# Swapping residues in a nanobody designed against Cse60

The starting design is a 124-residue nanobody directed at the sporulation protein Cse60 from the Bacillus cereus group.

Target sequence: MLPLQVKLINSEFLDRGIEFEDAINVFCKTIEANGYEVTDIKYQMTYTPAEPSVSCSSEQVHTALIMYK

Starting design: QVQLQESGGGLVQAGGSLRLSCTVSGRIGISTQMGWFRQAAGKGREFVAAMAVFEREAYHTDSVKGRFTISKDSAKNTMYLQMNSLKPEDTAVYYCAHGKYSLRQPDEDVYDNWGQGTQVTVSS

The predicted pose of the binder on its target:
Amino acid sequence: MLPLQVKLINSEFLDRGIEFEDAINVFCKTIEANGYEVTDIKYQMTYTPAEPSVSCSSEQVHTALIMYK
Amino acid sequence: QVQLQESGGGLVQAGGSLRLSCTVSGRIGISTQMGWFRQAAGKGREFVAAMAVFEREAYHTDSVKGRFTISKDSAKNTMYLQMNSLKPEDTAVYYCAHGKYSLRQPDEDVYDNWGQGTQVTVSS
């Protein structure tokens, strides 16, 4: 039985100008070229903390957990 | 095709610090990665650190974790290796490298382009 492996892609850690979907596609194409299969992708969006007393915009943080084996 | 040029090497005493630079000319694709390797006299070339172009996270070999930090300035097409707490065993020619993004970051075979190398010498 092959072990399940995971990759976390977090929009906060992407380089400037990199779209979240593009990072997912780069990783998935890479592992498929290496003989792995993506078995699931779990997505979550959260907000960065904002100053409670100020009308500062929160930043959306997009996270994908890519499962593959 | 990219071209790579290292700089910042030199002689430093043990415990000291150096910062290496790797300037990249040419087009860098999103599906690529940059890495640092080193080769001590009479030894094989070994992996030091790598970073995918699409991410800001880094991968370091165990012997340099906590002492060396790879980083990049994408506006200047420059990758850096900050080397702190240097030891005589860090003495080597340091190479920057570029290749397709891979799960095998430590494998030199996945890198297609290499710099000329810069000598780092750490005296005791």

Residues are numbered sequentially along each chain, without an antibody numbering scheme. All structures here are predicted, and every effect on binding is a computed judgment of the interface rather than a measurement.

The nanobody uses all three binding loops. Ile30 in CDR1 and Phe54 in CDR2 cover a nonpolar patch formed by target Ile18, Ala23 and Val26. CDR2 also makes backbone hydrogen bonds to the target loop from Phe13 to Asp15, and framework residues Lys72 and Ser74 engage that same Asp15. In CDR3, Tyr101 and Leu103 lie against the target helix around Phe27. Each variant is built on, and compared with, the best design so far, called the parent sequence. Swapped residues always belong to the binder.

Variant 1. The swaps are Ile30 to Val, Arg56 to Lys and Tyr101 to Pro. Ile30 touches target Ile18 and Val26, Arg56 follows the target loop, and Tyr101 rests on target Phe27 and Thr30. If these swaps go ahead, the parent sequence is predicted to remain the better binder. The variant cannot be placed reliably on the target, perhaps because three contacting side chains shrink at once.

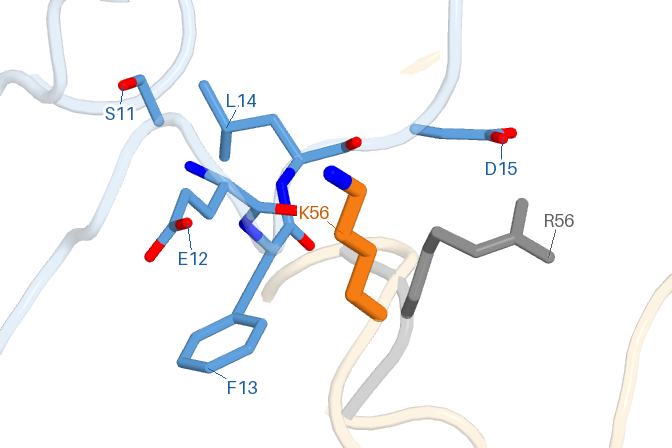
Arg56 to Lys, overlaid on the parent's pose near target Phe13, Leu14 and Asp15, with the old side chain gray, the new one orange and target residues blue. The close-ups each come from a single predicted structure, whose polar contacts are dashed; only those that persist from model to model count as bonds in the text.

Variant 2. Ile30 to Lys and Phe54 to Lys change both residues on the nonpolar patch, while Val53 to His changes one that grazes target Asp15. The computed verdict is reduced binding. No dependable bound arrangement emerges. A likely reason is the cost of burying charged lysines against hydrocarbon side chains.

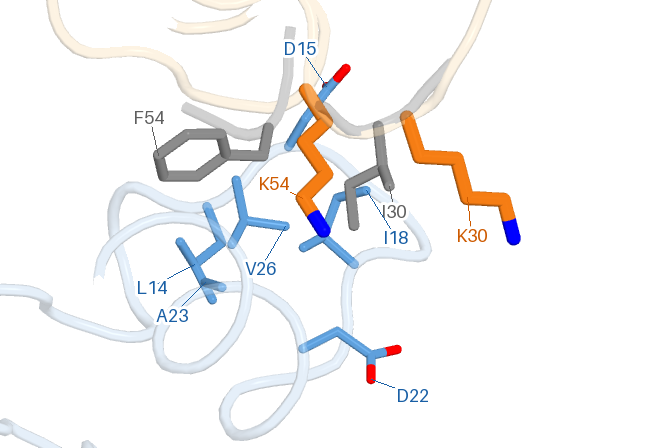
Phe54 to Lys and Ile30 to Lys, overlaid on the parent's pose near target Ile18, Ala23 and Val26.

Variant 3. This combines Ile30 to Gln, Arg56 to His and Glu57 to Gly. Ile30 sits on the patch, and both Arg56 and Glu57 touch target Phe13. As a binder, the variant is expected to be inferior to the parent sequence. Its position is uncertain, but a polar group on the patch and less side-chain surface along the loop could both contribute.

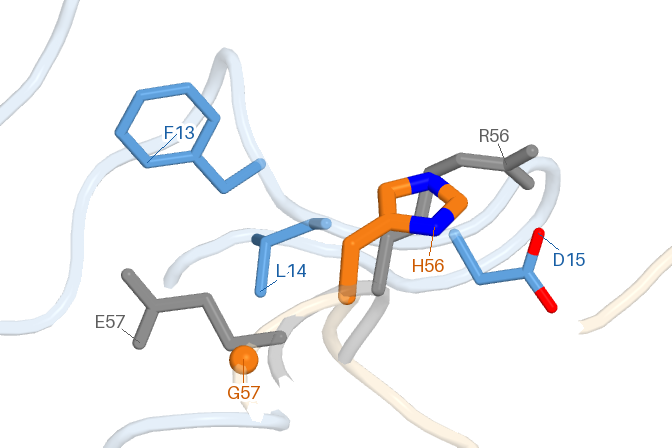
Arg56 to His and Glu57 to Gly beside target Phe13, Leu14 and Asp15.

Variant 4. The swaps are Val53 to Asp, beside target Asp15; Phe54 to His, on the patch; and Tyr101 to Phe, on target Phe27 and Thr30. They are predicted to make a looser binder than the parent sequence. The new contacts cannot be assigned. Asp53 may repel target Asp15, and histidine offers the patch a smaller, more polar ring.

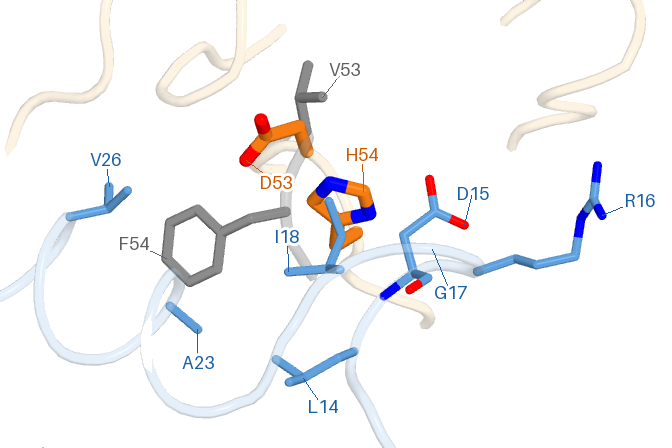
Phe54 to His and Val53 to Asp, overlaid on the parent's pose near target Asp15, Ile18, Ala23 and Val26.

Variant 5. Consider Glu57 to Ile, Lys100 to Glu and Leu103 to Ile. Glu57 touches target Phe13, Lys100 has no lasting contact, and Leu103 meets target Phe27, Ile31 and Tyr36. The predicted call is greatly enhanced binding, and this becomes the parent sequence. Ile57 and Ile103 keep the same partners, Glu100 stays unengaged, and binder Phe54 loses contact with target Ile18. Isoleucine plausibly suits the Phe13 ring better than a charged glutamate, although no swap can be credited alone.

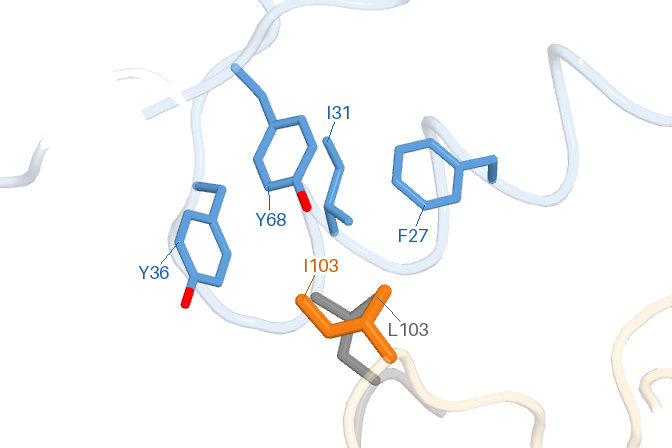
Leu103 to Ile among target Phe27, Ile31, Tyr36 and Tyr68.

Variant 6. The swaps are Ser31 to Tyr, Phe54 to Tyr and Arg56 to Gly. Ser31 brushes target Val26, Phe54 covers target Ala23 and Val26, and Arg56 hydrogen bonds to the target backbone from Glu12 to Leu14. If they are made, the parent sequence is expected to bind far better than the variant. No reliable complex results. Glycine may loosen CDR2, while the tyrosines may crowd the patch.

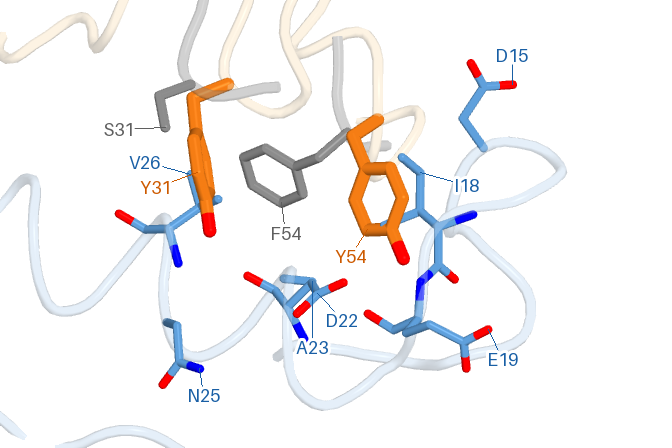
Phe54 to Tyr and Ser31 to Tyr, overlaid on the parent's pose near target Ile18, Asp22, Ala23 and Val26.

Variant 7. Ser31 to Asp alters the light contact with target Val26, Ile57 to Glu restores the original residue at target Phe13, and Val110 to Thr changes a position with no steady partner. The modelled verdict is reduced binding. Asp31 presses against target Val26 and forms a salt bridge with target Lys29, but Glu57 only skims Phe13, and binder Tyr59 loses a hydrogen bond to target Lys7. The CDR2 losses seem to outweigh the new charge pair.

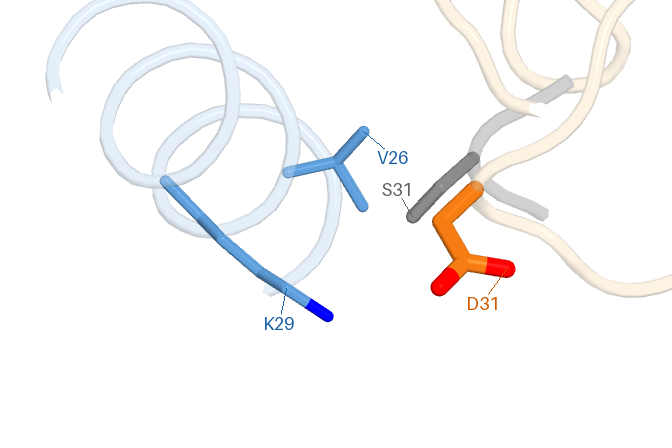
Ser31 to Asp beside target Val26 and Lys29.

Variant 8. The swaps are Phe54 to Asp, Arg56 to Pro and Tyr59 to Gln. The first two positions pair with the backbone of target Asp15 and Phe13, respectively, and Tyr59 bonds to target Lys7. In predicted binding, the variant is far inferior to the parent sequence. It finds no clear seat on the target. Aspartate brings charge to the patch, and proline, lacking an amide hydrogen, may disrupt the backbone pairing.

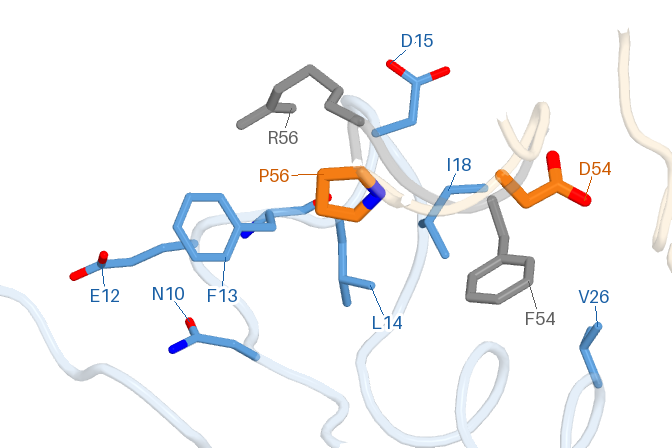
Phe54 to Asp and Arg56 to Pro, overlaid on the parent's pose near target Phe13, Leu14, Asp15 and Val26.

Variant 9. Ile30 to Tyr, Ile57 to Leu and Tyr59 to Ile change residues that meet the patch, target Phe13 and target Lys7, respectively. They are predicted to make a much looser binder. The bound geometry is unresolved. Tyrosine may be too bulky at position 30, and the Ile59 side chain cannot hydrogen bond.

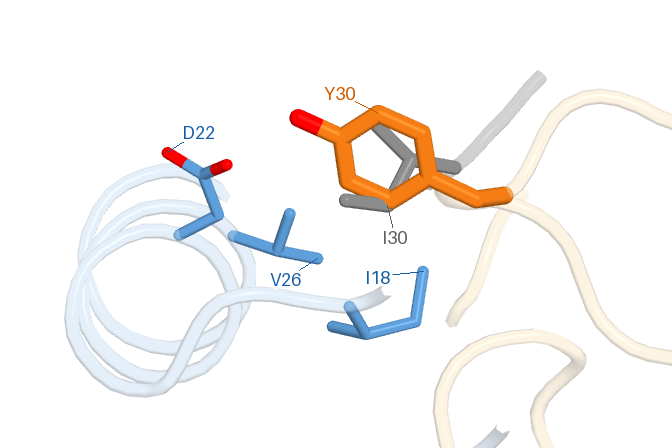
Ile30 to Tyr beside target Ile18, Asp22 and Val26.

Variant 10. Consider Val53 to Ala, Ser102 to Asn and Gln105 to Met. Val53 grazes target Asp15, Ser102 grazes target Thr30, and Gln105 has no consistent contact. The predicted call is enhanced binding, so all three swaps enter the parent sequence. Ala53 still grazes Asp15, Asn102 lightly touches target Thr30 and Asn34, and Met105 remains unengaged. Binder Arg56 now rests against Asp15. The smaller alanine may let CDR2 settle, but these modest changes do not clearly explain the gain.

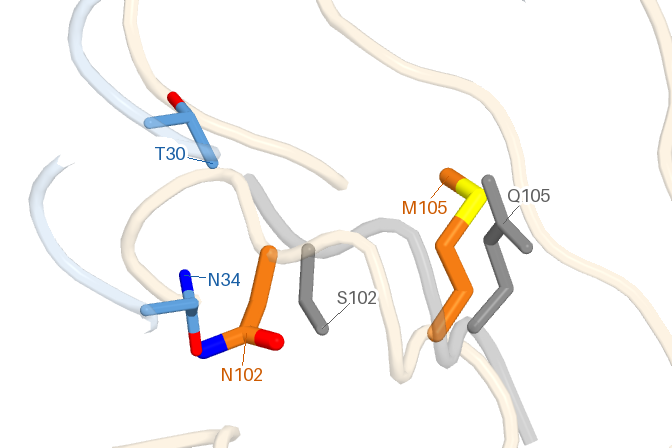
Ser102 to Asn and Gln105 to Met, with target Thr30 and Asn34.

Variant 11. The swaps are Ala53 to Met, Ile57 to Ser and Tyr59 to Gln, at positions facing target Asp15, Phe13 and Lys7, respectively. If they go ahead, the parent sequence is predicted to be much the better binder. Met53 makes only glancing contact, Ser57 hardly reaches Phe13, and Gln59 loses Lys7. Binder Arg56 shifts its packing from Asp15 to Phe13. The shorter side chains at 57 and 59 probably leave this edge poorly held.

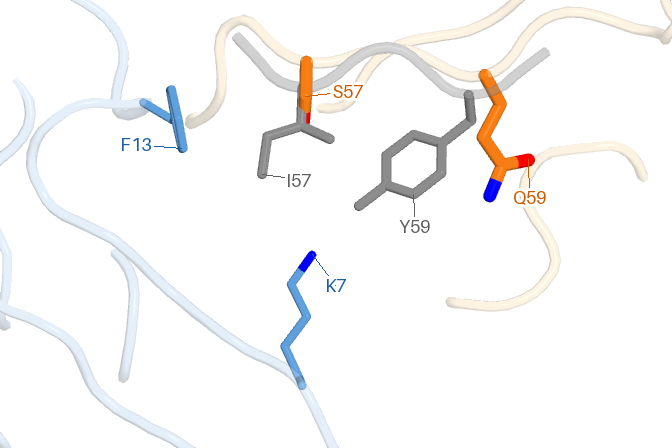
Ile57 to Ser and Tyr59 to Gln, with target Lys7 and Phe13.

Variant 12. This combines Ser31 to Asp, Glu55 to Leu and Glu108 to Pro. Ser31 brushes target Val26, Glu55 forms a salt bridge with target Lys7 and touches target Leu14, and Glu108 has no steady partner. The computed verdict is sharply reduced binding. Asp31 again pairs with target Lys29, and Leu55 lies against target Phe13 and Leu14, but the Lys7 salt bridge is gone. That loss is a plausible cause, though proline could also distort CDR3.

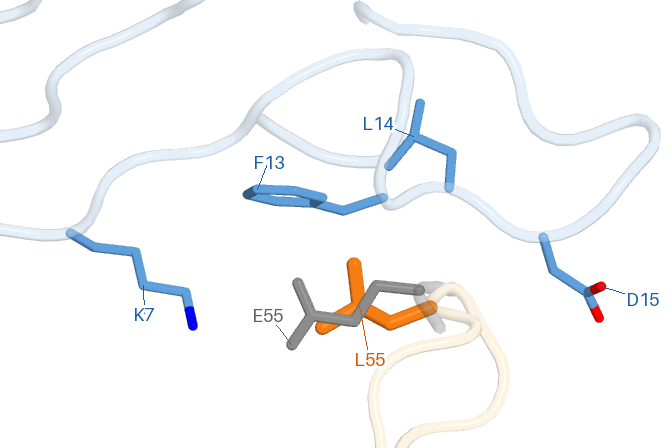
Glu55 to Leu among target Lys7, Phe13, Leu14 and Asp15.

Variant 13. The swaps are Ile30 to Met, Phe54 to Pro and Arg104 to Lys. Ile30 sits on the patch, Phe54 now touches target Ile9, Ala23 and Val26, and Arg104 skims target Asn34. As a binder, the variant is expected to be far inferior to the parent sequence. It cannot be positioned with confidence. Proline removes the aromatic ring and may disturb the backbone bond to target Asp15.

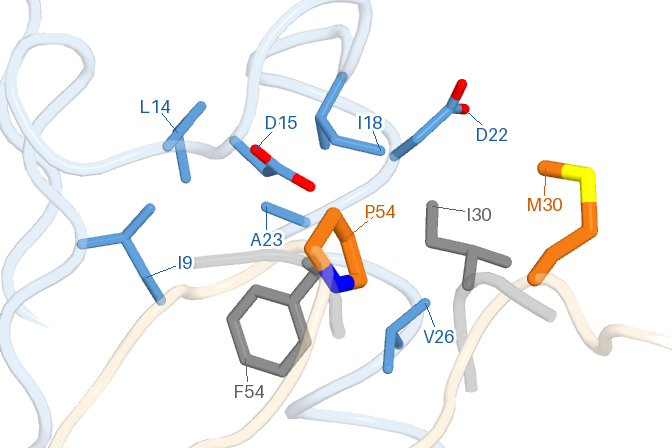
Phe54 to Pro and Ile30 to Met, overlaid on the parent's pose near target Ile9, Ile18, Ala23 and Val26.

Variant 14. Ile30 to Leu and Phe54 to Tyr change the pair on the patch, and Ile103 to Glu changes the residue against target Phe27 and Tyr36. The modelled result is a much looser binder, with no trustworthy placement. Glutamate probably suits those aromatic neighbours poorly, and even the two conservative swaps may upset the fit on the patch.

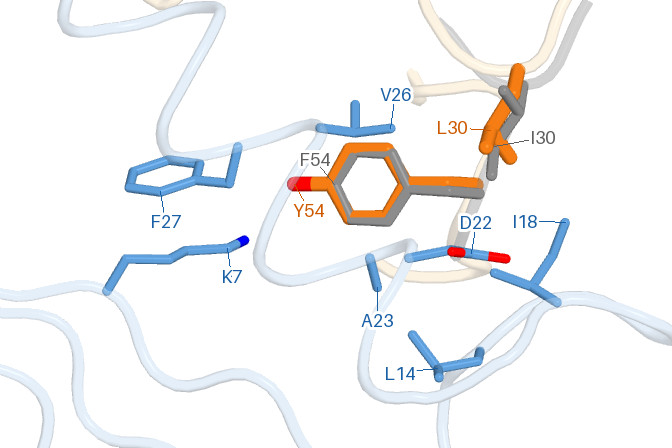
Phe54 to Tyr and Ile30 to Leu near target Ile18, Ala23, Val26 and Phe27.

Variant 15. Consider Arg56 to Leu, Asn102 to Leu and Ile103 to Leu. Arg56 now forms a salt bridge with target Asp15, Asn102 brushes target Thr30 and Asn34, and Ile103 meets target Phe27 and Tyr36. The predicted call is greatly reduced binding, and the new contacts are indeterminate. Leu103 fits in the starting design, so suspicion falls more on the other swaps, particularly the loss of arginine's charge.

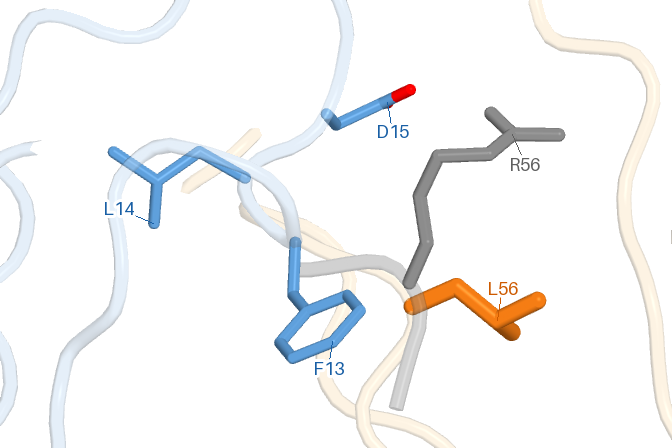
Arg56 to Leu, overlaid on the parent's pose near target Phe13, Leu14 and Asp15.

Variant 16. The swaps are Tyr59 to Trp, Tyr101 to Leu and Asn102 to Arg. Tyr59 bonds to target Lys7, Tyr101 covers target Phe27 and Thr30, and Asn102 skims the same helix. If they are made, the parent sequence is expected to stay the better binder. Trp59 loses Lys7, Leu101 keeps only Thr30, and Arg102 remains peripheral. The two tyrosines appear to supply contacts that these replacements cannot.

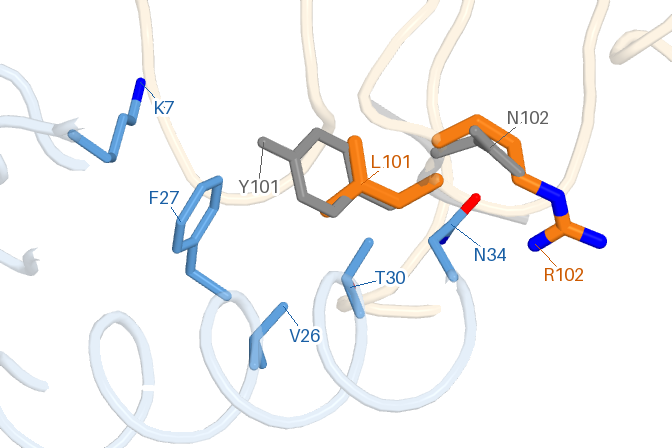
Tyr101 to Leu and Asn102 to Arg near target Phe27, Thr30 and Asn34.

Variant 17. This combines Asn102 to Ser, Arg104 to Tyr and Pro106 to Asp. Asn102 and Arg104 both graze target Asn34, while Pro106 has no lasting contact. The computed verdict is improved binding, and the swaps are kept. Tyr104 hydrogen bonds to target Tyr36, Ser102 brushes target Thr30, and Asp106 stays unengaged. The new bond is the most visible explanation, although it is not tested alone.

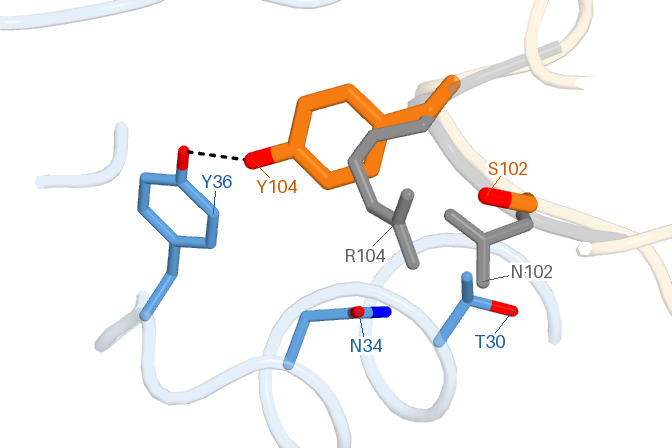
Asn102 to Ser and Arg104 to Tyr beside target Thr30, Asn34 and Tyr36.

Variant 17 is the best design overall. It differs from the start by carrying Ala53, Ile57, Glu100, Ile103, Tyr104, Met105 and Asp106. It is predicted to bind far better than the starting design, with moderate confidence in the modelled interface.

Final design: QVQLQESGGGLVQAGGSLRLSCTVSGRIGISTQMGWFRQAAGKGREFVAAMAAFERIAYHTDSVKGRFTISKDSAKNTMYLQMNSLKPEDTAVYYCAHGEYSIYMDDEDVYDNWGQGTQVTVSS

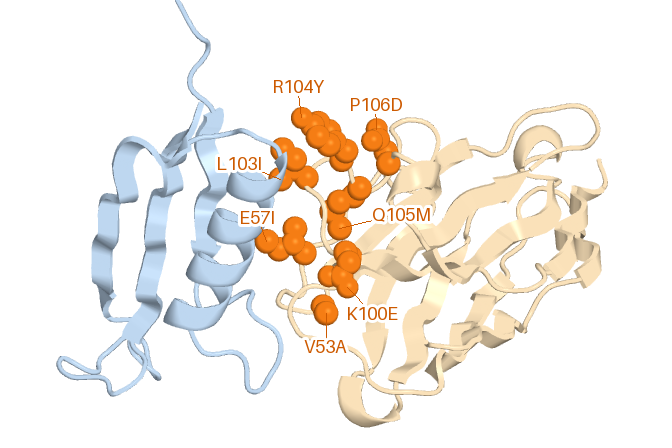
The final complex, with the target pale blue, the binder pale orange and side chains that differ from the start as orange spheres.

The predictions favor a binder that covers the target's nonpolar patch with Ile30 and Phe54 and pairs its CDR2 backbone with the target loop. They favor complementary charges alongside: binder Arg56 and Lys72 at target Asp15, supported by a hydrogen bond from binder Ser74, and binder Glu55 at target Lys7, supported by one from binder Tyr59. Nonpolar Ile57 suits target Phe13. In CDR3, aromatic Tyr101 and aliphatic Ile103 cover the helix around target Phe27, while Tyr104 reaches target Tyr36.

The predictions disfavor charge on the nonpolar surfaces, proline or glycine in the paired stretch of CDR2, and giving up CDR2 contacts for a salt bridge to target Lys29. Every variant that replaces binder Ile30, Phe54 or Arg56 loses a reliable placement, even when the replacement is conservative. Because the swaps always come in groups, their individual effects remain inferences, but these are the residues to preserve first.